Scientist: The surface our minibinder covers belongs to a DinB-like domain-containing protein from a Planctomycetota bacterium. It combines helices bearing nonpolar and charged side chains with several loops.

The target sequence is: MDNLSRLTTALDGMEDLRQKGSDALNNRQSEVSGWSAAQHLYHVALSTDLAMRCVTTIMAGTSPRLRHDLPKSELFSQLQALGHFPGGTKAPRLVIPPDEINLEFLKQEIATASAAAQELEGQDLSNTTGRIVHEKLGGLDAREWVTFARMHAEHHLQIAEKVLNSASC

The starting binder, 68 residues in three helices, is: SPDALMYFIFAQMLLVVLEEEGDEEAKELKDRIEALMADPDATDEEWEELFAVAMERYKRRRRERRQQ

Here is the predicted structure of the unmutated complex.
């Protein structure tokens, strides 16, 4: 299954988890994560929407940040070869969610991210060579941004599931 | 390090949005993000605070576009 299909599958899984209800989703299990399941899903929905804007910008060729002379990111190549975000060390908190998440707003954010990903279906993401990211770290092309979004979504979805499963003791 | 890569990836996503919008608030946030990217001593807390501000703006701007 390709990375876009895996991303879409992860986003569908997030909506399935959201339907478990506000009490379950906003409960925290500090031994698993400092965030509730709802917080993980909210973080991923917003992050995916942003990542998809980077993909569409590359495909459109419109951003002044788009570069055709950037090398592939060596750090991202290492992450991609691993196939998942590493466990065991806490990643820096990025895009901090509110303490309690309204589940109707979460539904809207997941749907927004899903629609953004679905707009890429059928497109040839290898059709462009442009890259966006930091000059010193190299860049990500359209396919690599989708890979990043997929890995990031699957990572947080797995944590959200673990939080929910721990709450059912 | 993976942490540095993650900060730069998220900063880049925000810079793409801010450059497309181009208003004075967007220009100020862009400058602040670029300053942290250049600062070898930038702390996690400084990044988190700036991302929180930028994400609140992002959500606000998205709501405004939906109401049109």

Colleague: Every structure and outcome we discuss is a computed prediction, plausible but not confirmed by measurement. Each candidate is made from and compared with the incumbent, the best design so far.

Scientist: What happens with leucine in place of the binder's Phe10 and glutamate in place of Met37?

Colleague: The pair is predicted to weaken binding greatly. Phe10, in helix 1, nestles among the target's His43, Ser47, Leu94, Phe148 and His152, while Met37, in helix 2, rests on target His134. The candidate has no reliable placement, so lost packing is only a likely explanation.

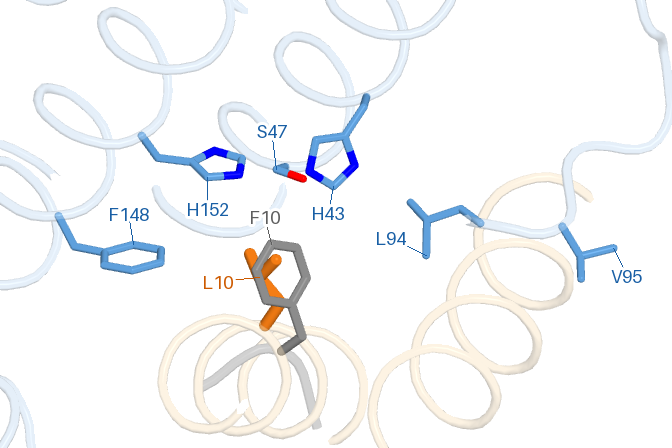
Leucine in place of Phe10 near target His43, Leu94 and Phe148, with the old side chain gray, the new orange and target residues blue. Each close-up shows one of several predicted models, with close polar atoms joined by dashes; a bond that most other predictions lack is treated as absent in the text.

Scientist: And phenylalanine in place of Gln12, tryptophan in place of Met13 and threonine in place of Val17?

Colleague: This is expected to be a much weaker binder, and its position is uncertain. Gln12 normally hydrogen-bonds to target Arg65 and the Val133 backbone, Met13 fits against target Leu50, Ala51, Cys54 and Trp145, and Val17 meets target Arg53. The large rings may simply not fit.

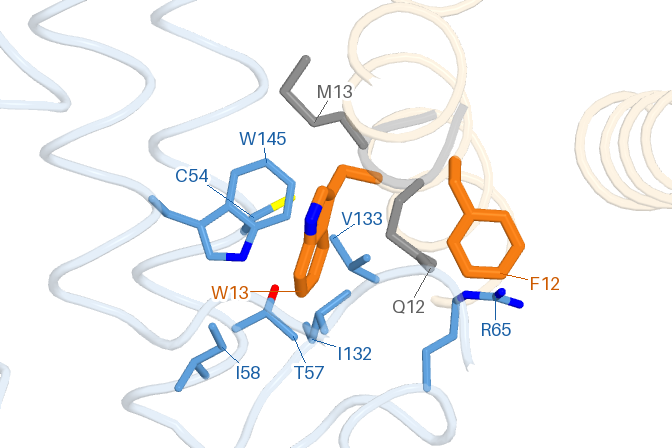
Tryptophan in place of Met13 and phenylalanine in place of Gln12, overlaid on the earlier placement near target Cys54, Val133 and Trp145.

Scientist: What about arginine in place of Met13, with leucine in place of Arg66?

Colleague: They are predicted to destabilize the complex severely, leaving no trustworthy arrangement. Arginine would bring a charge into methionine's nonpolar niche, probably at the cost of shedding water. Leucine also cannot make Arg66's hydrogen bond from helix 3 to target Thr112.

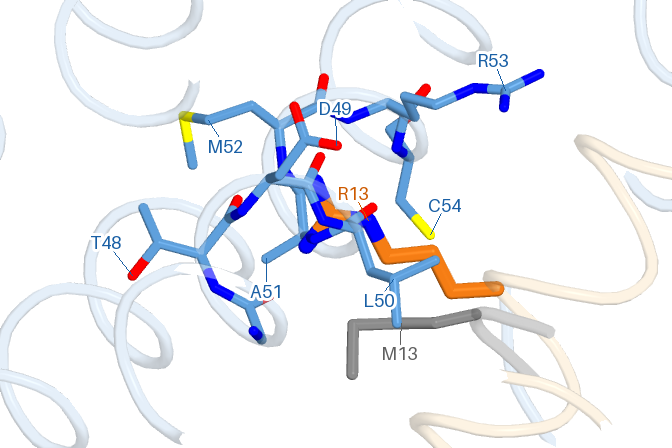
Arginine in place of Met13, overlaid on the earlier placement near target Leu50, Ala51 and Cys54.

Scientist: How does histidine in place of Glu48 do, with asparagine in place of Arg62?

Colleague: Predicted binding is essentially unchanged, so the incumbent stays. In helix 3, His48 keeps contact with target Ile96 but leaves Arg93. Asn62 gives up salt bridges to target Asp49 and Glu109, although the binder's Arg66 now pairs with that glutamate, which may compensate.

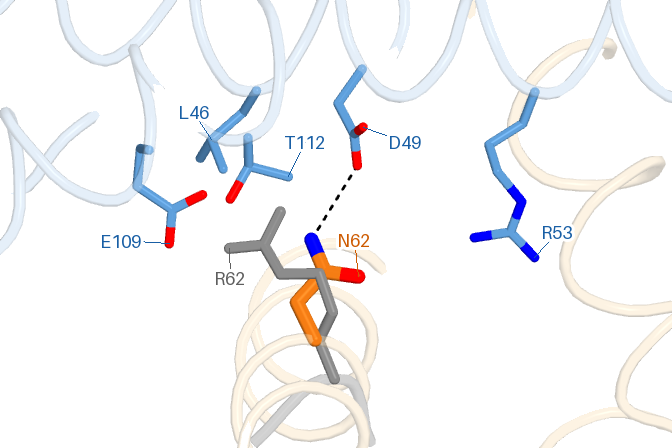
Asparagine in place of Arg62, near target Asp49 and Glu109.

Scientist: Suppose we have glutamate in place of Asp3, phenylalanine in place of Met6 and lysine in place of Arg61.

Colleague: That combination is predicted to strengthen binding and becomes the incumbent. Phe6, in helix 1, retains methionine's contacts with target Phe85 and Phe148 and adds Leu79 and Pro92. A broad ring plausibly fills this nonpolar patch better. Glu3 only grazes the target and Lys61 makes no lasting contact, but their contributions cannot be separated out.

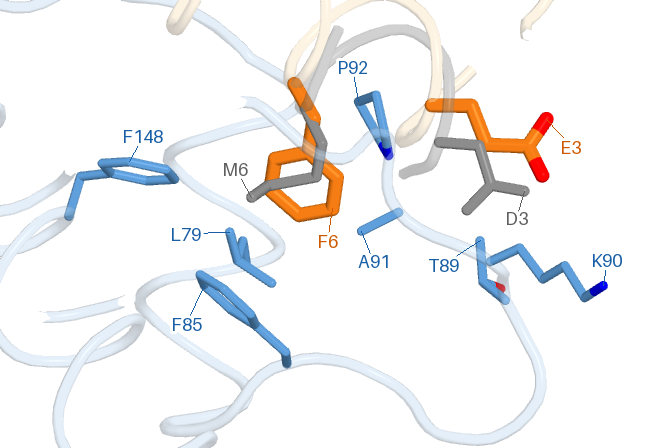
Phenylalanine in place of Met6 and glutamate in place of Asp3, near target Leu79, Phe85, Pro92 and Phe148.

Scientist: What of valine in place of Pro2, leucine in place of Phe6 and alanine in place of Arg62?

Colleague: This candidate is expected to be a weaker binder. Leu6 keeps target Pro92 and Phe148 and adds Ala91, but loses Leu79 and Phe85. Val2, like proline, hardly reaches the target. Ala62 drops its salt bridges, but their loss was tolerated earlier, so I suspect the missing ring.

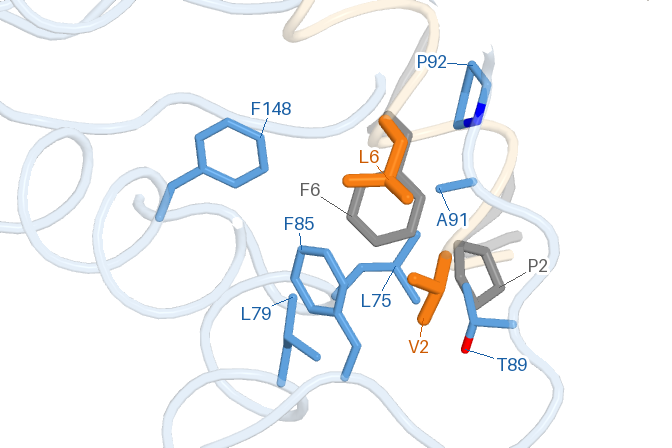
Leucine in place of Phe6 and valine in place of Pro2, near target Leu79, Phe85 and Thr89.

Scientist: And lysine in place of Phe6, with leucine in place of Ile9?

Colleague: Binding is predicted to weaken sharply. Lys6 touches target Phe85 and Leu94 but abandons Leu79, Pro92 and Phe148. Leu9 still meets target Trp145 and Phe148 and adds Leu140, so the charge in a nonpolar patch seems the likelier problem.

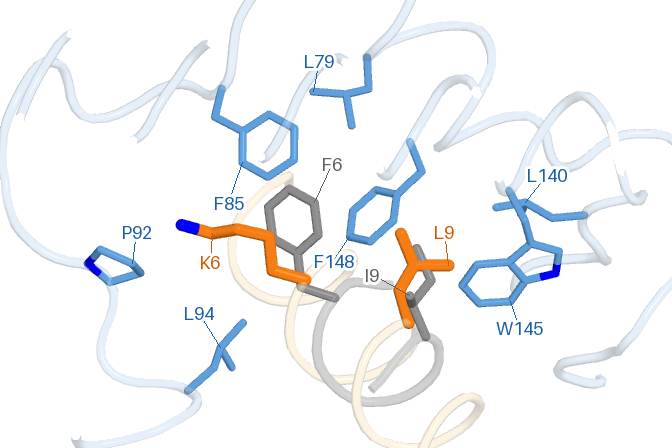
Lysine in place of Phe6 and leucine in place of Ile9, near target Phe85, Trp145 and Phe148.

Scientist: What if arginine in place of Met13 comes with glutamate in place of Met37?

Colleague: The complex is predicted to be greatly destabilized, with no dependable placement. Met37 only brushes target Val133 and His134 in the incumbent, whereas Met13 sits among nonpolar target side chains. Both candidates with Arg13 fare badly, which suggests, without isolating it, that charge is unwelcome there.

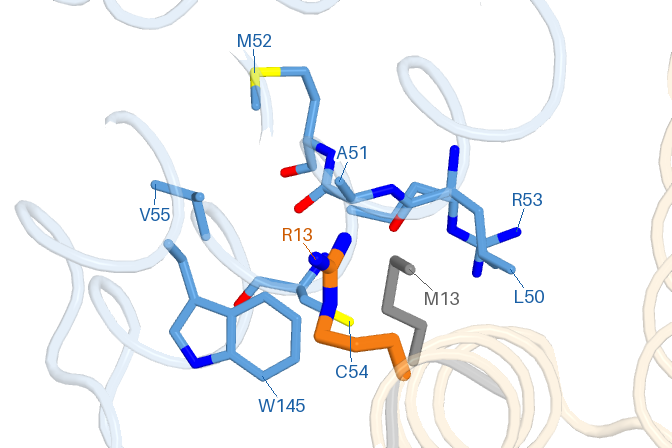
Arginine in place of Met13, overlaid on the earlier placement near target Leu50, Cys54 and Trp145.

Scientist: How about aspartate in place of Glu19 and leucine in place of Glu20?

Colleague: These helix 1 mutations are predicted to stabilize the complex, and both carry forward. The shorter Asp19 keeps the packing against target Pro64 and Arg65 and the salt bridge to the latter. Leu20 surrenders a salt bridge to target Arg53 and a hydrogen bond to Thr57, and the binder's Gln12 loses its bond to target Arg65. The contacts don't explain the gain.

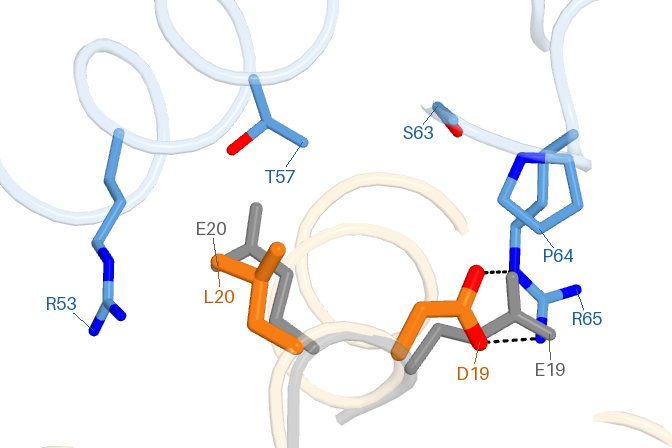
Aspartate in place of Glu19 and leucine in place of Glu20, near target Arg53, Thr57 and Arg65.

Scientist: Consider asparagine in place of Gln12, alanine in place of Glu49 and valine in place of the binder's Leu50.

Colleague: That is expected to be a far weaker binder. Gln12 lies against target Ile132, Val133 and Trp145 and bonds to the Val133 backbone. Asparagine, one carbon shorter, loses all this and meets target His134 and Glu135 instead. The other mutations, in helix 3, make no persistent contact, so reach at position 12 probably matters.

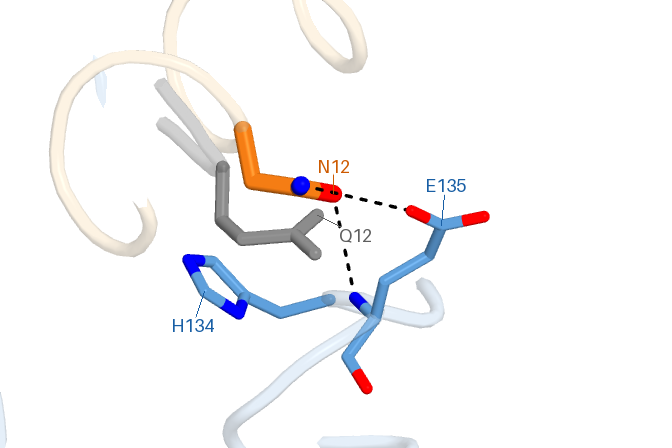
Asparagine in place of Gln12 near target His134 and Glu135, with the old binder overlaid on the new placement.

Scientist: What comes of tryptophan in place of Leu5, valine in place of Lys30 and arginine in place of Lys59?

Colleague: They are predicted to weaken binding greatly. The binder shifts, and Trp5 meets target Leu137 instead of Leu75 and Phe76, perhaps because it is too bulky for leucine's spot. Val30 removes a like charge near target Arg65, and Arg59 adds a salt bridge to target Glu109, but these apparent benefits do not rescue it.

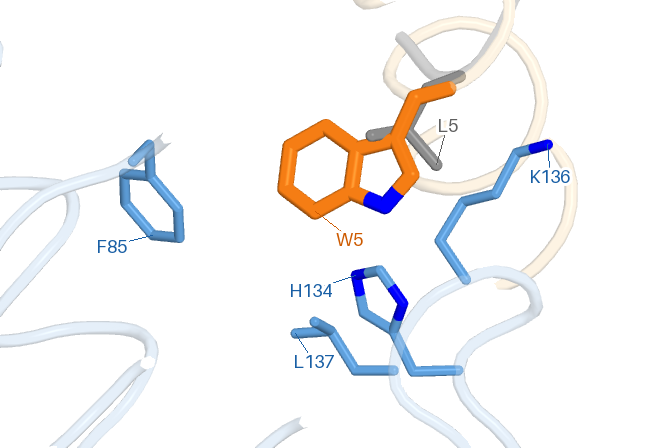
Tryptophan in place of Leu5 near target Phe85 and Leu137, with the old binder overlaid on the new placement.

Scientist: And asparagine in place of Gln12, with arginine in place of Lys30?

Colleague: A large destabilization of the complex is predicted. Asn12 trades the backbone hydrogen bond for contact with target Glu135, and the binder moves, pulling its Phe6 off target Leu79 and Phe148. Arg30, in helix 2, has no stable partner, which again points toward position 12.

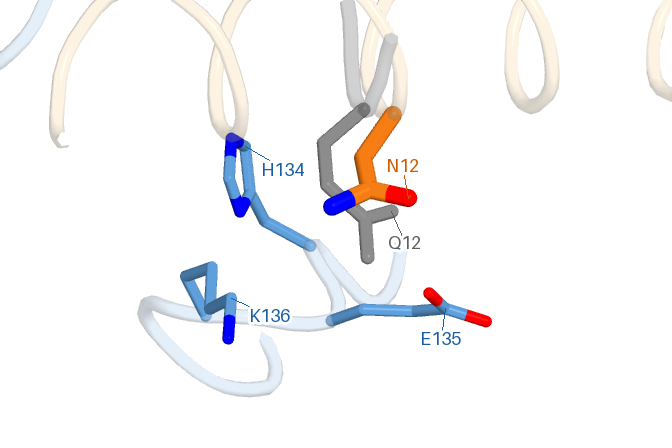
Asparagine in place of Gln12 near target His134, Glu135 and Lys136, with the old binder overlaid on the new placement.

Scientist: What about glutamate in place of Tyr7, arginine in place of Asp19 and arginine in place of Lys30?

Colleague: This candidate is expected to bind much more weakly. Reversing the charge at position 19 breaks the salt bridge to target Arg65. Arg19 makes a backbone hydrogen bond there but pairs with target Glu135, which may encourage the binder's accompanying shift. Glu7 still touches target Pro92, and Arg30 finds no lasting contact.

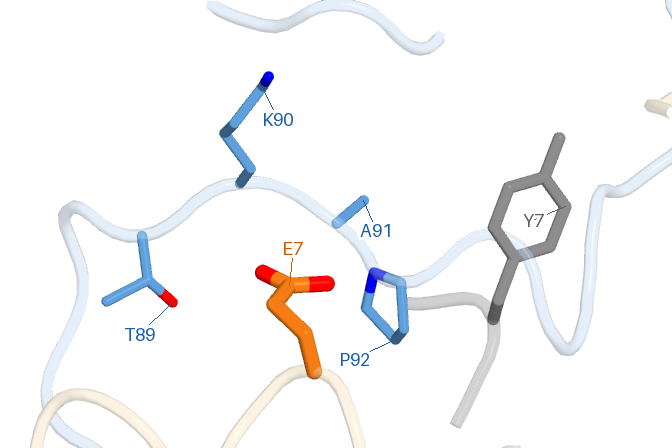
Glutamate in place of Tyr7 near target Lys90 and Pro92, with the old binder overlaid on the new placement.

Scientist: Take leucine in place of Pro2, valine in place of Leu5 and glutamine in place of Arg66.

Colleague: Together they are predicted to weaken binding. Leu2 gains target Pro86, but the smaller Val5 exchanges target Phe76 for Leu137 while keeping Leu75, and Gln66 loses the hydrogen bond to target Thr112. Either loss could contribute.

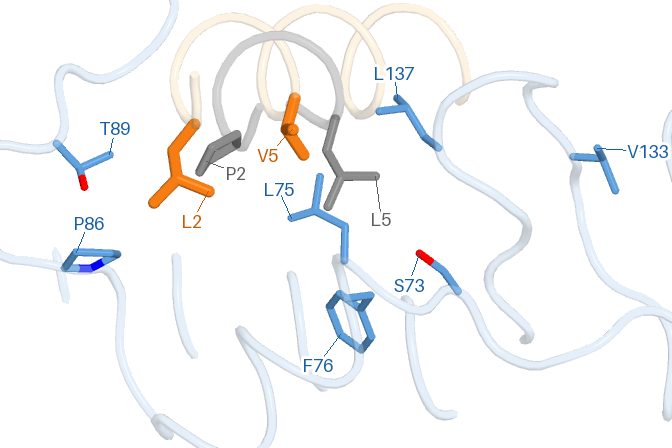
Valine in place of Leu5 and leucine in place of Pro2, near target Leu75, Phe76 and Pro86.

Scientist: How do tryptophan in place of Met37 and valine in place of Phe51 fare?

Colleague: They are predicted to destabilize the complex severely. Phe51, in helix 3, leans on target Leu94, which valine seems too short to reach. Trp37 loses even methionine's light contact. The binder shifts, and its Leu5 leaves target Leu75 and Phe76; either mutation could be responsible.

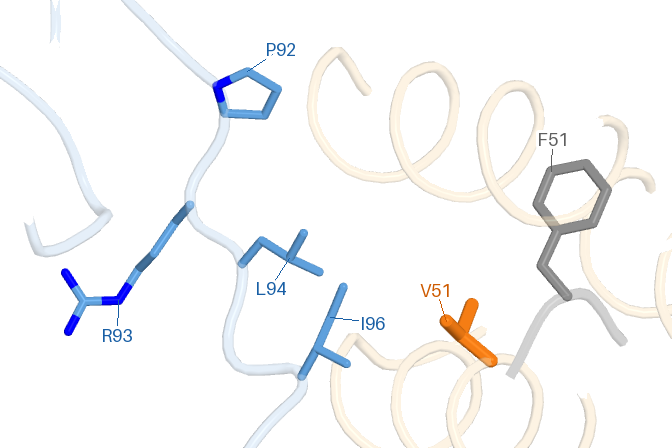
Valine in place of Phe51, near target Arg93, Leu94 and Ile96.

Scientist: What happens with asparagine in place of Gln12 and isoleucine in place of Trp47?

Colleague: The result is expected to be a weaker binder. Asn12 settles against target His134 without its bond to the Val133 backbone, and the binder moves again. Ile47, in helix 3, gains contact with target Leu94, which might explain why the setback is milder than in the earlier Asn12 candidates.

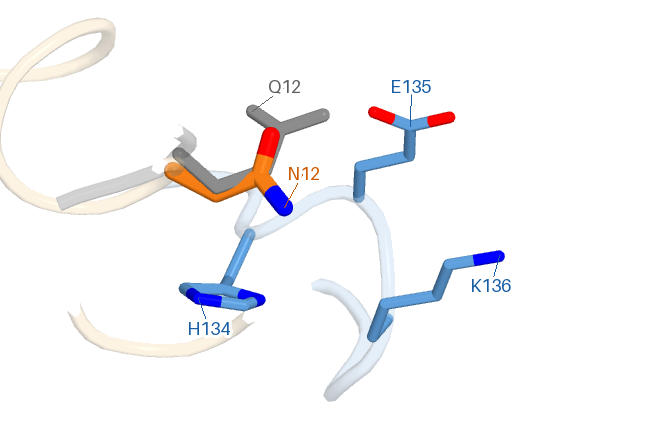
Asparagine in place of Gln12 beside target His134, Glu135 and Lys136, with the old binder overlaid on the new placement.

Scientist: And asparagine in place of Gln12 with alanine in place of Glu49?

Colleague: Binding is predicted to weaken drastically. Asn12 loses glutamine's contacts and merely skims target Glu135, while position 49 remains unengaged and the binder shifts. The valine at binder position 50 that accompanied this pair earlier is therefore unnecessary for a large loss.

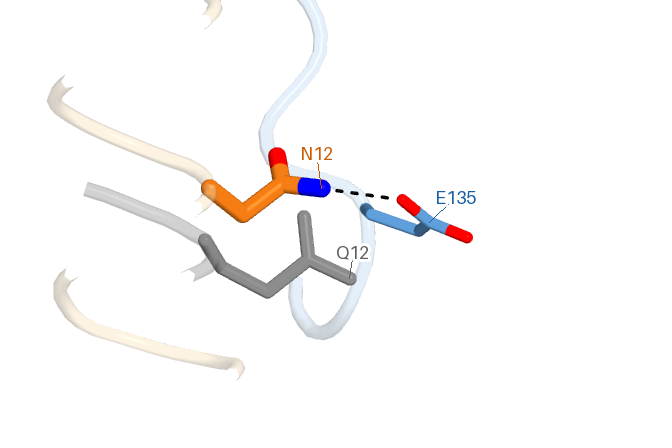
Asparagine in place of Gln12 near target Glu135, with the old binder overlaid on the new placement.

Scientist: What of tyrosine in place of Phe8, threonine in place of Leu14 and proline in place of Val17?

Colleague: That is expected to be a far weaker binder, with no credible placement. In the incumbent, Phe8 covers target His134 and Leu137, Leu14 meets target Leu50 and Leu94, and Val17 touches target Leu50 and Arg53. Proline may disrupt helix 1, and the added hydroxyls may suit these contacts poorly.

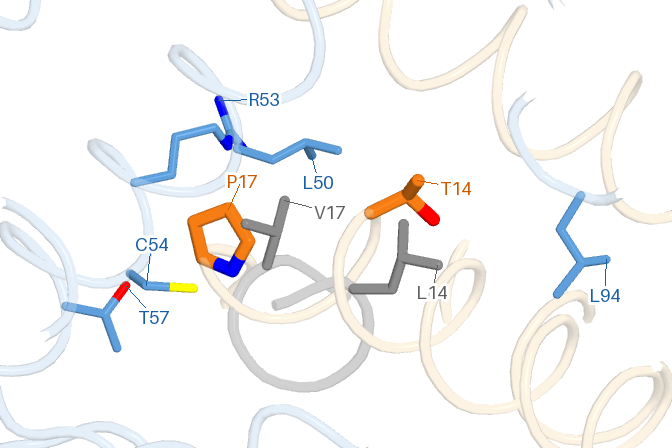
Proline in place of Val17 and threonine in place of Leu14, near target Leu50, Arg53 and Leu94.

Scientist: Which design comes out best overall?

Colleague: The one carrying Glu3, Phe6, Asp19, Leu20 and Lys61. It is expected to be a stronger binder than the start, and its interface is modelled with confidence.

Its sequence is: SPEALFYFIFAQMLLVVLDLEGDEEAKELKDRIEALMADPDATDEEWEELFAVAMERYKRKRRERRQQ

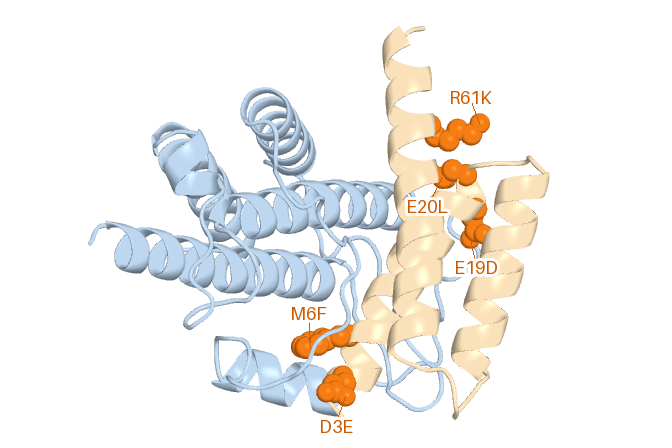
The whole final complex, with the target pale blue, the binder pale orange and side chains that differ from the start as orange spheres.

Scientist: So what does this target want from a binder?

Colleague: The predictions favor a largely nonpolar face on helix 1, though mutations always come in groups, so each preference is an inference. That face has leucine at position 5 against target Leu75 and Phe76, phenylalanine at 6 and 10 around target Phe148, and methionine at 13 beside target Leu50 and Trp145. Glutamine at 12 reaches the target's Val133 backbone, and an acidic residue at 19 pairs with target Arg65. On helix 3, Phe51 seems worth keeping against target Leu94, whereas the salt bridges from binder positions 20 and 62 appear dispensable.

The predictions disfavor positive charge at binder positions 6, 13 and 19, shorter side chains at 12 and 51, large rings at 5, 12 and 13, and proline in the body of helix 1.